# Reading an antibody interface on a glutaredoxin domain

Our target was a glutaredoxin domain-containing protein from the Microgenomates group: MVTIYQGEWCPYCKHVRDWIAENLNDIPLVFISVPHDRSERIKLKEISGQVFVPTLIDEETKTIIPDDDDKIIEYLSKKFRDKSPESRDKEFKEGDSRSIT

Our starting binder was an antibody Fv: VH: EVQLQQSGAELVKPGASVKLSCKASGYTFDEWADHWVKQRPGRGLEWIGRINLSIGSTKYNLKFKSKATLTVDKPSSTAYMQLSSLTSEDSAVYYCARSPVDSDDLNFYWGQGTTLTVSS VL: QAVVTQESALTTSPGETVTLTCRSSTGAVTTLNYANWVQEKPRHLFTGLIGGTSNRNPGVPARFSGSLIGNKAALTITGAQTEDEAIYFCALLLNSLVVFGGGTKLTVL

A model of the two together, with the target as the first chain:
Amino acid sequence: MVTIYQGEWCPYCKHVRDWIAENLNDIPLVFISVPHDRSERIKLKEISGQVFVPTLIDEETKTIIPDDDDKIIEYLSKKFRDKSPESRDKEFKEGDSRSIT
Amino acid sequence: EVQLQQSGAELVKPGASVKLSCKASGYTFDEWADHWVKQRPGRGLEWIGRINLSIGSTKYNLKFKSKATLTVDKPSSTAYMQLSSLTSEDSAVYYCARSPVDSDDLNFYWGQGTTLTVSS
Amino acid sequence: QAVVTQESALTTSPGETVTLTCRSSTGAVTTLNYANWVQEKPRHLFTGLIGGTSNRNPGVPARFSGSLIGNKAALTITGAQTEDEAIYFCALLLNSLVVFGGGTKLTVL
Repeated sequence: MVTIYQGEWCPYCKHVRDWIAENLNDIPLVFISVPHDRSERIKLKEISGQVFVPTLIDEETKTIIPDDDDKIIEYLSKKFRDKSPESRDKEFKEGDSRSIT
Repeated sequence: EVQLQQSGAELVKPGASVKLSCKASGYTFDEWADHWVKQRPGRGLEWIGRINLSIGSTKYNLKFKSKATLTVDKPSSTAYMQLSSLTSEDSAVYYCARSPVDSDDLNFYWGQGTTLTVSS
Repeated sequence: QAVVTQESALTTSPGETVTLTCRSSTGAVTTLNYANWVQEKPRHLFTGLIGGTSNRNPGVPARFSGSLIGNKAALTITGAQTEDEAIYFCALLLNSLVVFGGGTKLTVL
């Protein structure tokens, strides 16, 4: 499961969300919105050791990508898009999904 | 008031590398980013990239990705920009500017600039 | 490649109100572009004026204000003063990259 900690007001988070909307289809991703106050981002700090957004966590690969929208996009592209469209669709399209597009 | 102090002017030969610095004093910058900006006469301002001063994550303008390397020394609150394989096109005034990393304000505080001259 | 466009030059007089604009080639400027205004005076003196579209930096005179007008970011100087003669750059955050405009040379006569 891939989780992205983010804020609606954050322009780097918007870059990730926009890229997902344009490039991924029917991929189940979890978005967790953080408070504006960094001291209140308790769970993000606990799981990643830092408080900045956007932060990607992939529990399958034990990957944490903090504060790097371009690296998050590169990671998502390699994990979900760089496969053939049909192969990608088979992997993710049939699941019970909370994907946001 | 935020005060940024940049390193002194540099005169270097083509092909060399140079490392410019930007230090803040009297203020904690661990939730801030250090941005670097190039100014050449008649060519305006070009954003080079930024570094998160707390965790060292970087973002670069693609034009500068093979030219500039940003680093930080957290204990001294000093940001660095290394420029490699210097040419006359790298002759410019270079500024550091700091802003909050993920804030709605994004106000910038500017250093005094460092003049780099690349001369054969 | 996104382009940010500003007036190349503007002339005003002391006491007058002048508005500088900042336009994006990628579309309308919104608060998510975090328009930033910086003043350059002689000897490379750069002073941040406005961040996040409208948030005045500490110590910046109240005559400087930032806003969104007609799909552009705008810097308004209400009651211009002779020391406001400078070059004004805007910067926009476009697809998470900082892009500067070409700067507006403001003359106060």

I'll mark binder residues HC or LC, for heavy and light chain, and leave target residues without a prefix. Numbering is sequential along each chain.

Picture the site as three neighbouring patches. One ran from W9 through P11 and Y12 to H15 and was rich in rings. Another set F52 and V53 beside the basic R38 and R41. The third was the acidic stretch from D67 to D70.

Every structure and binding outcome here was a computational estimate, and none was measured. Each mutant was built on the best design so far, which I'll call the reference, and compared with it.

## The heavy-chain loops, from D67 to R38

We begin with HC S57L and HC V101R, which together were predicted to impair binding. HC S57 had hydrogen-bonded to D67, whereas leucine could only rest against it. HC R101 kept the valine's contact with F52, reached Y12 and formed a salt bridge with D67. Meanwhile, HC R50 lost its own bridge to D67, and HC I55 came away from F52 and P66. The new charge pair may simply have displaced an existing one, though either mutation could have caused the loss.

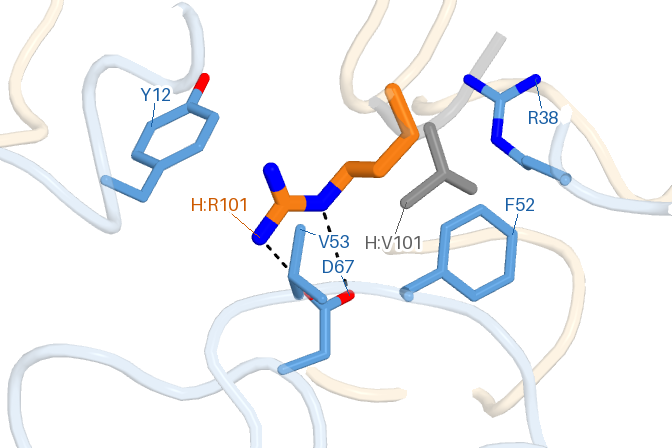
HC V101R near Y12, F52 and D67, with the old side chain gray, the new one orange and target residues blue. Here and below, any dashes link polar atoms that lie close in one sampled model; the text counts only contacts that most of the models share.

HC D102I left the modelled interaction about as strong as before. This CDR-H3 aspartate had paired with R38 and R41, touched W9 and V53, and hydrogen-bonded to the V53 backbone. Isoleucine instead lay against W9, P11 and Y12, with its backbone bonding to R38. Nonpolar contact plausibly made up for the lost charge pairs. The reference kept its aspartate.

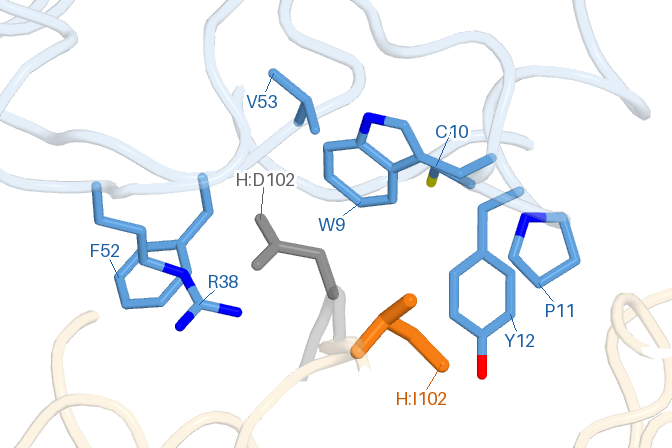
HC D102I among W9, P11, Y12, R38 and V53.

Combining HC N52T with HC S57F brought a large predicted loss. Both original CDR-H2 side chains had donated hydrogen bonds to D67. The mutant could not be placed reliably on the target, so its new contacts were unknown. Phenylalanine has no donor for a carboxylate and threonine has less reach than asparagine, so I suspect D67 was left poorly supported.

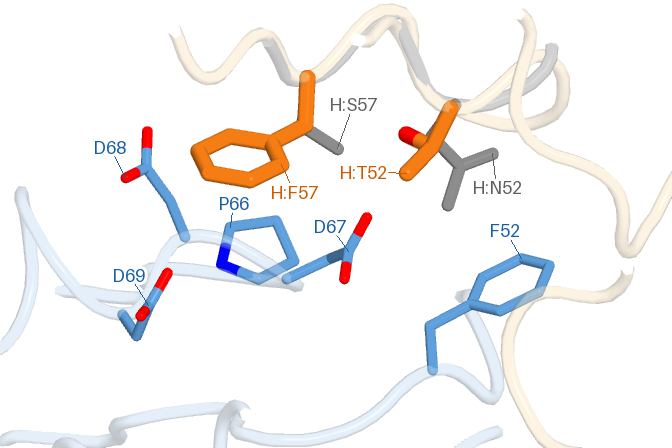
HC N52T and HC S57F laid onto the reference pose, near F52, P66 and D67.

## The CDR1 loops and the W9 patch

With HC D30A and LC L32V, predicted binding was essentially unchanged. HC residue 30 only grazed F52, whether as aspartate or alanine. LC L32 had touched W9 and K14, and the shorter valine kept only K14. These contacts seemed to allow some trimming, but neither mutation was carried forward.

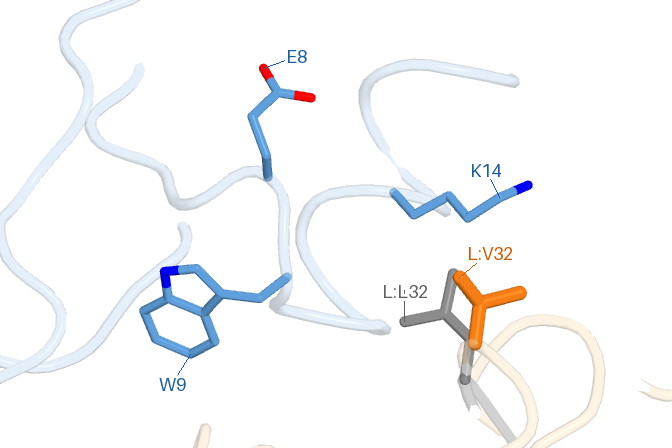
LC L32V beside E8, W9 and K14.

Next came HC A33N with LC Y34W, and the modelled interaction got stronger. HC residue 33 made no lasting target contact before or after. LC Y34 had rested on P11 and hydrogen-bonded to the W9 backbone; the tryptophan lacked that bond here but lay against both W9 and P11. A broader ring would suit this patch, although an indirect effect of HC N33 could not be excluded. Both mutations entered the reference.

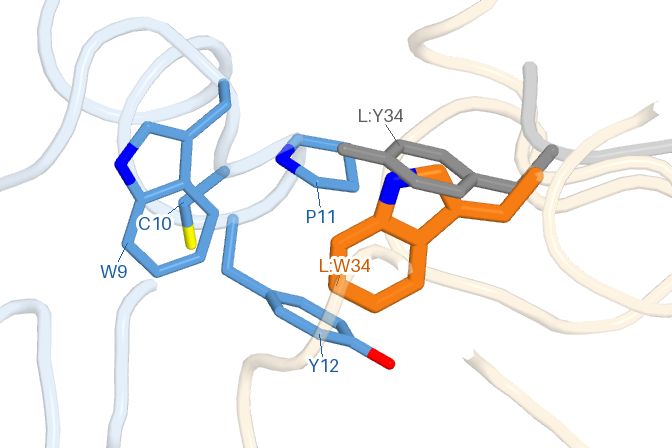
LC Y34W with W9, C10, P11 and Y12.

## Around the rings of F52 and Y12

HC D30I together with HC S54F was predicted to impair binding severely. The isoleucine gave up a faint contact with F52, while the phenylalanine touched F52 as the serine had. Elsewhere, HC I55 gained contact with D67 and HC E31 stopped packing against R38. Added bulk may have disturbed the loops, but these modest changes did not explain the size of the loss.

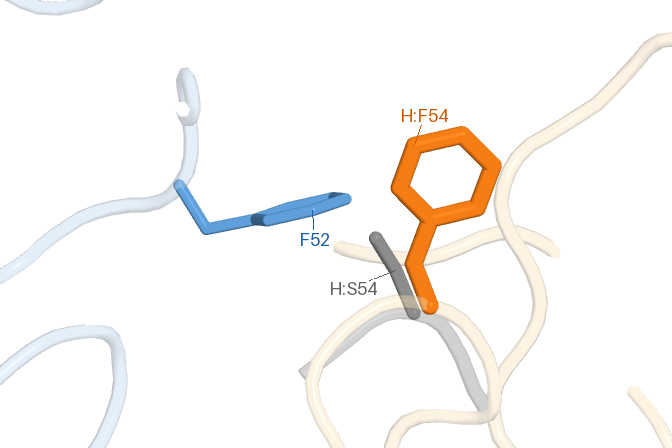
HC S54F beside F52, with the reference binder laid onto the mutant's pose.

The single mutation LC L93N gave a predicted gain. In the reference, this CDR-L3 leucine had sat against P11 and Y12. Asparagine held on to P11 and made a hydrogen bond to Y12. Remember that tyrosine offers polar chemistry as well as a ring: an amide of roughly leucine's size probably made better use of it. LC N93 was carried forward.

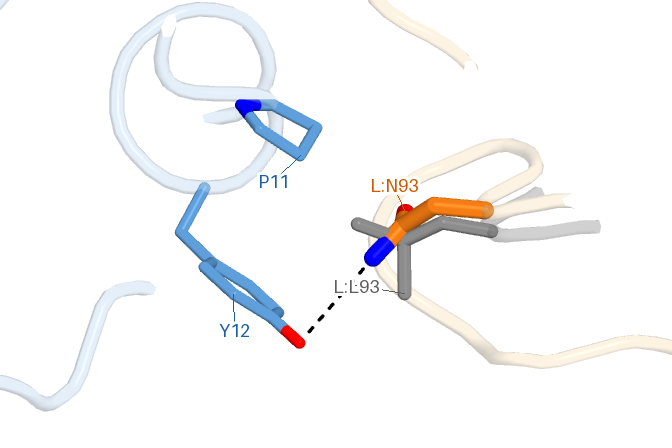
LC L93N next to P11 and Y12.

## CDR-H1 and CDR-H2, from R38 to the acidic stretch

When HC E31W was paired with HC K59E, the modelled interaction got much weaker. HC E31 had formed a salt bridge with R38 and touched F52, while HC K59 had bridged to D69 and D70 and leaned on Y12. No dependable arrangement of the complex emerged. The likely trouble was electrostatic, since one mutation removed a partner for R38 and the other put an acid where it would face acids.

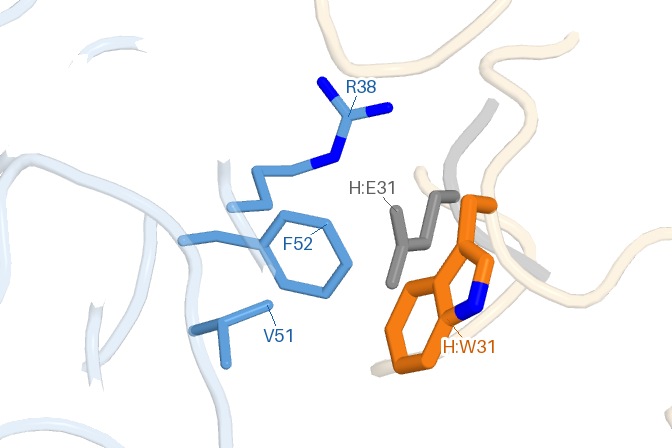
HC E31W laid onto the reference pose, near R38, V51 and F52.

HC D30R plus HC I55Y also produced a large predicted loss. The aspartate had only brushed F52, but the isoleucine had nestled against F52 and P66. Again, the mutant's position was too uncertain to read contacts from. Tyrosine may have been too big for that spot, or arginine unwelcome in a loop facing R38.

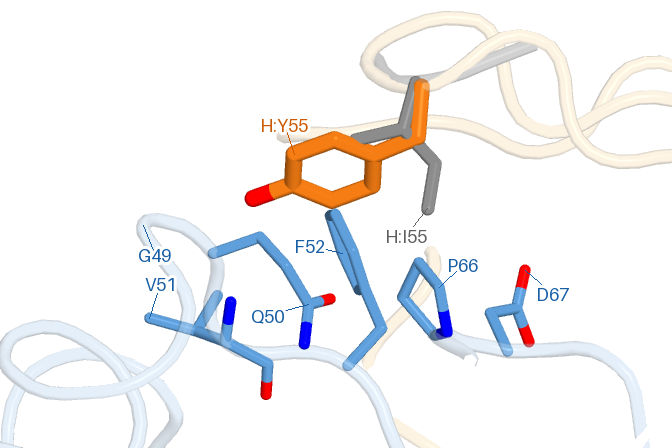
HC I55Y laid onto the reference pose, near Q50, F52, P66 and D67.

A mutant carrying HC D30V and HC E31G was predicted to bind more weakly. The valine just skimmed R38. Glycine offered R38 a backbone hydrogen bond, but the glutamate's salt bridge was gone, along with its packing against R38 and F52. That looked like a poor exchange, although this pair could not isolate its cost.

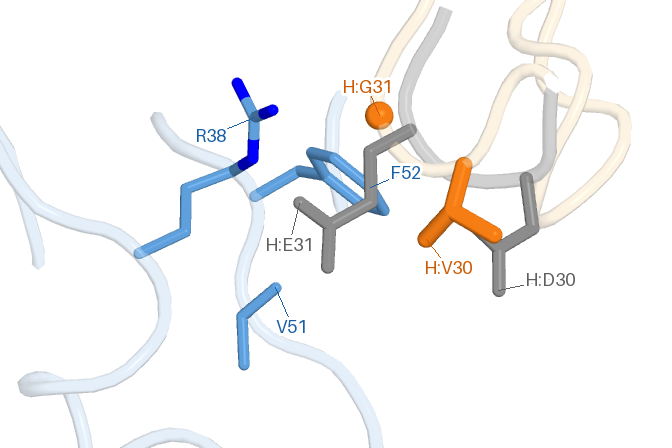
HC D30V and HC E31G with R38, V51 and F52.

For HC S57N with HC K59L, the predicted loss was large. HC S57 had hydrogen-bonded to both the side chain and the backbone of D67, and HC K59 had paired with D69 and D70. This mutant yielded no trustworthy complex. Leucine could not replace the lysine's charge, and asparagine may have fitted poorly where a small hydroxyl had been. The reference stayed as it was.

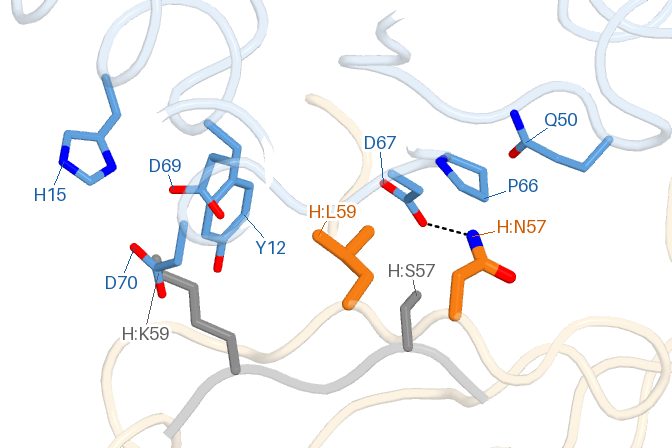
HC S57N and HC K59L with Y12, D67, D69 and D70.

## The CDR3 loops and neighbouring CDR-H2

HC S103A made no appreciable difference to predicted binding. Serine had been at the fringe of R38, and alanine was at the fringe of both R38 and W9. Hydrogen bonds from HC S57 to the D67 backbone and from the HC D102 backbone to W9 disappeared without evident cost. The hydroxyl seemed dispensable, but the mutation was not adopted.

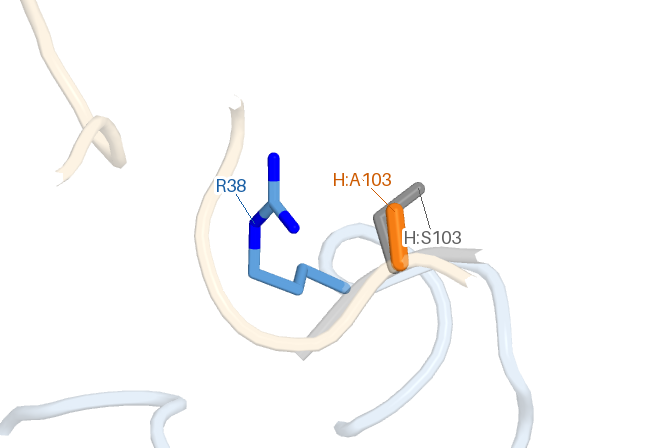
HC S103A near R38.

With LC S96N, the modelled interaction got weaker. Serine had sat against Y12 and H15 and hydrogen-bonded to H15 and D69. Asparagine preserved all of that except the bond to D69, and HC S57 lost its bond to the D67 backbone. Be cautious about blaming a missing bond, though: the longer amide may simply have fitted this space less comfortably.

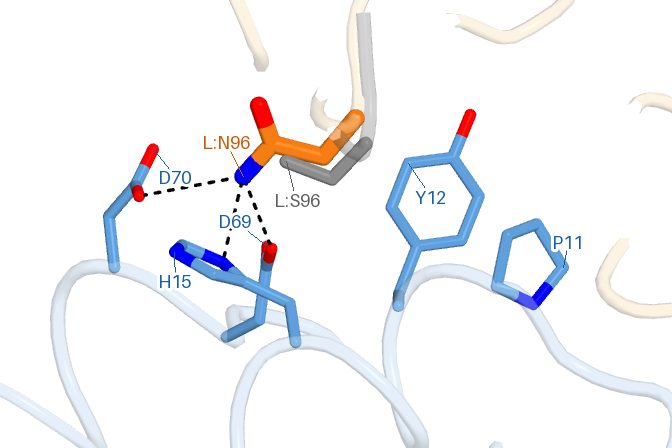
LC S96N among Y12, H15 and D69.

HC K59R and LC S96D together were predicted to impair binding greatly. The binder shifted on the target. HC R59 still touched Y12, but bonded to the V53 backbone and paired with D67 and D69, where lysine had paired with D69 and D70. LC D96 left Y12 and H15 for a salt bridge with R38, and HC E31 lost its hold on R38 and F52. Repulsion between the new aspartate and D69 may have driven the move. Notice that fresh salt bridges were no guarantee of a better interface.

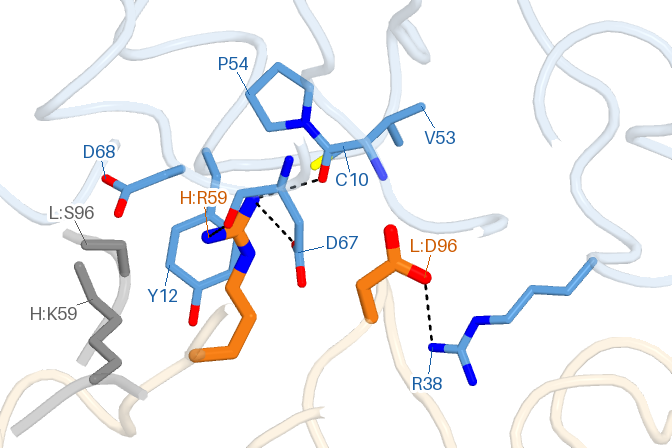
HC K59R and LC S96D with Y12, R38, V53 and D67.

HC I55L came out as a predicted loss. Leucine kept the contacts with F52 and P66 and added Q50, while HC S57 stopped packing against D67. Since these side chains differ only in branching, shape probably mattered here beyond hydrophobicity.

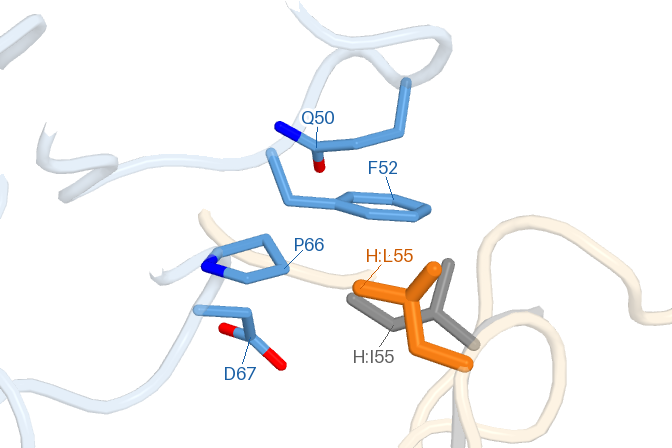
HC I55L beside Q50, F52, P66 and D67.

HC S57T combined with LC S96T was predicted to improve binding. HC T57 still touched and hydrogen-bonded to D67, though no longer to its backbone. LC T96 stayed against Y12 and H15 without the serine's bonds to H15 and D69, so those were apparently not essential. Nearby, LC L32 gained contact with P11, and LC W34 with Y12. The added methyl groups may have settled the loops into closer packing, but neither mutation was tested alone. Both were kept.

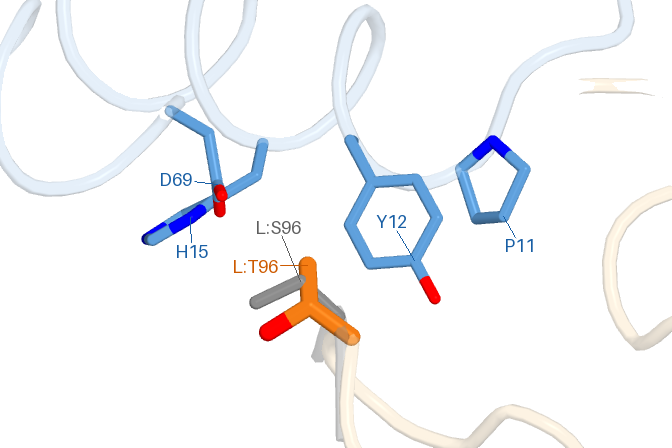
LC S96T with P11, Y12, H15 and D69.

## The whole interface

That mutant was the best design overall: VH: EVQLQQSGAELVKPGASVKLSCKASGYTFDEWNDHWVKQRPGRGLEWIGRINLSIGTTKYNLKFKSKATLTVDKPSSTAYMQLSSLTSEDSAVYYCARSPVDSDDLNFYWGQGTTLTVSS VL: QAVVTQESALTTSPGETVTLTCRSSTGAVTTLNWANWVQEKPRHLFTGLIGGTSNRNPGVPARFSGSLIGNKAALTITGAQTEDEAIYFCALNLNTLVVFGGGTKLTVL

It carried HC A33N, HC S57T, LC Y34W, LC L93N and LC S96T, and its modelled interaction was much stronger than at the start, with a confidently predicted interface.

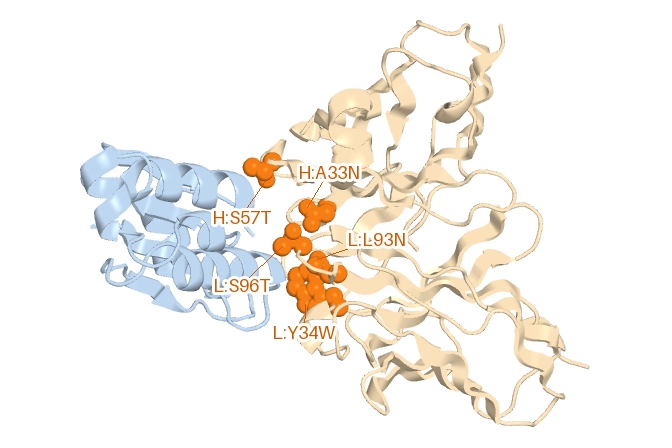
The final complex, with the target pale blue, the binder pale orange and side chains that differ from the start as orange spheres.

So what did this target want from a binder? Along W9, P11, Y12 and H15, the predictions favored a broad aromatic at LC 34, a hydrogen-bonding amide at LC 93 and a small serine or threonine at LC 96. Of the retained mutations, only LC L93N showed its predicted gain in isolation.

At the acidic stretch, they favored positive charge at HC 50 and HC 59, with compact hydrogen-bond donors at HC 52 and HC 57. Around R38 and F52, they favored keeping glutamate at HC 31 and isoleucine at HC 55, while HC 102 accepted either aspartate or isoleucine.

The predictions argued against asparagine at LC 96 and leucine at HC 55. With the caution that paired mutations require, they also argued against an acid at LC 96, bulky replacements in CDR-H2, arginine at HC 101, and removing the charges that faced R38, D69 and D70.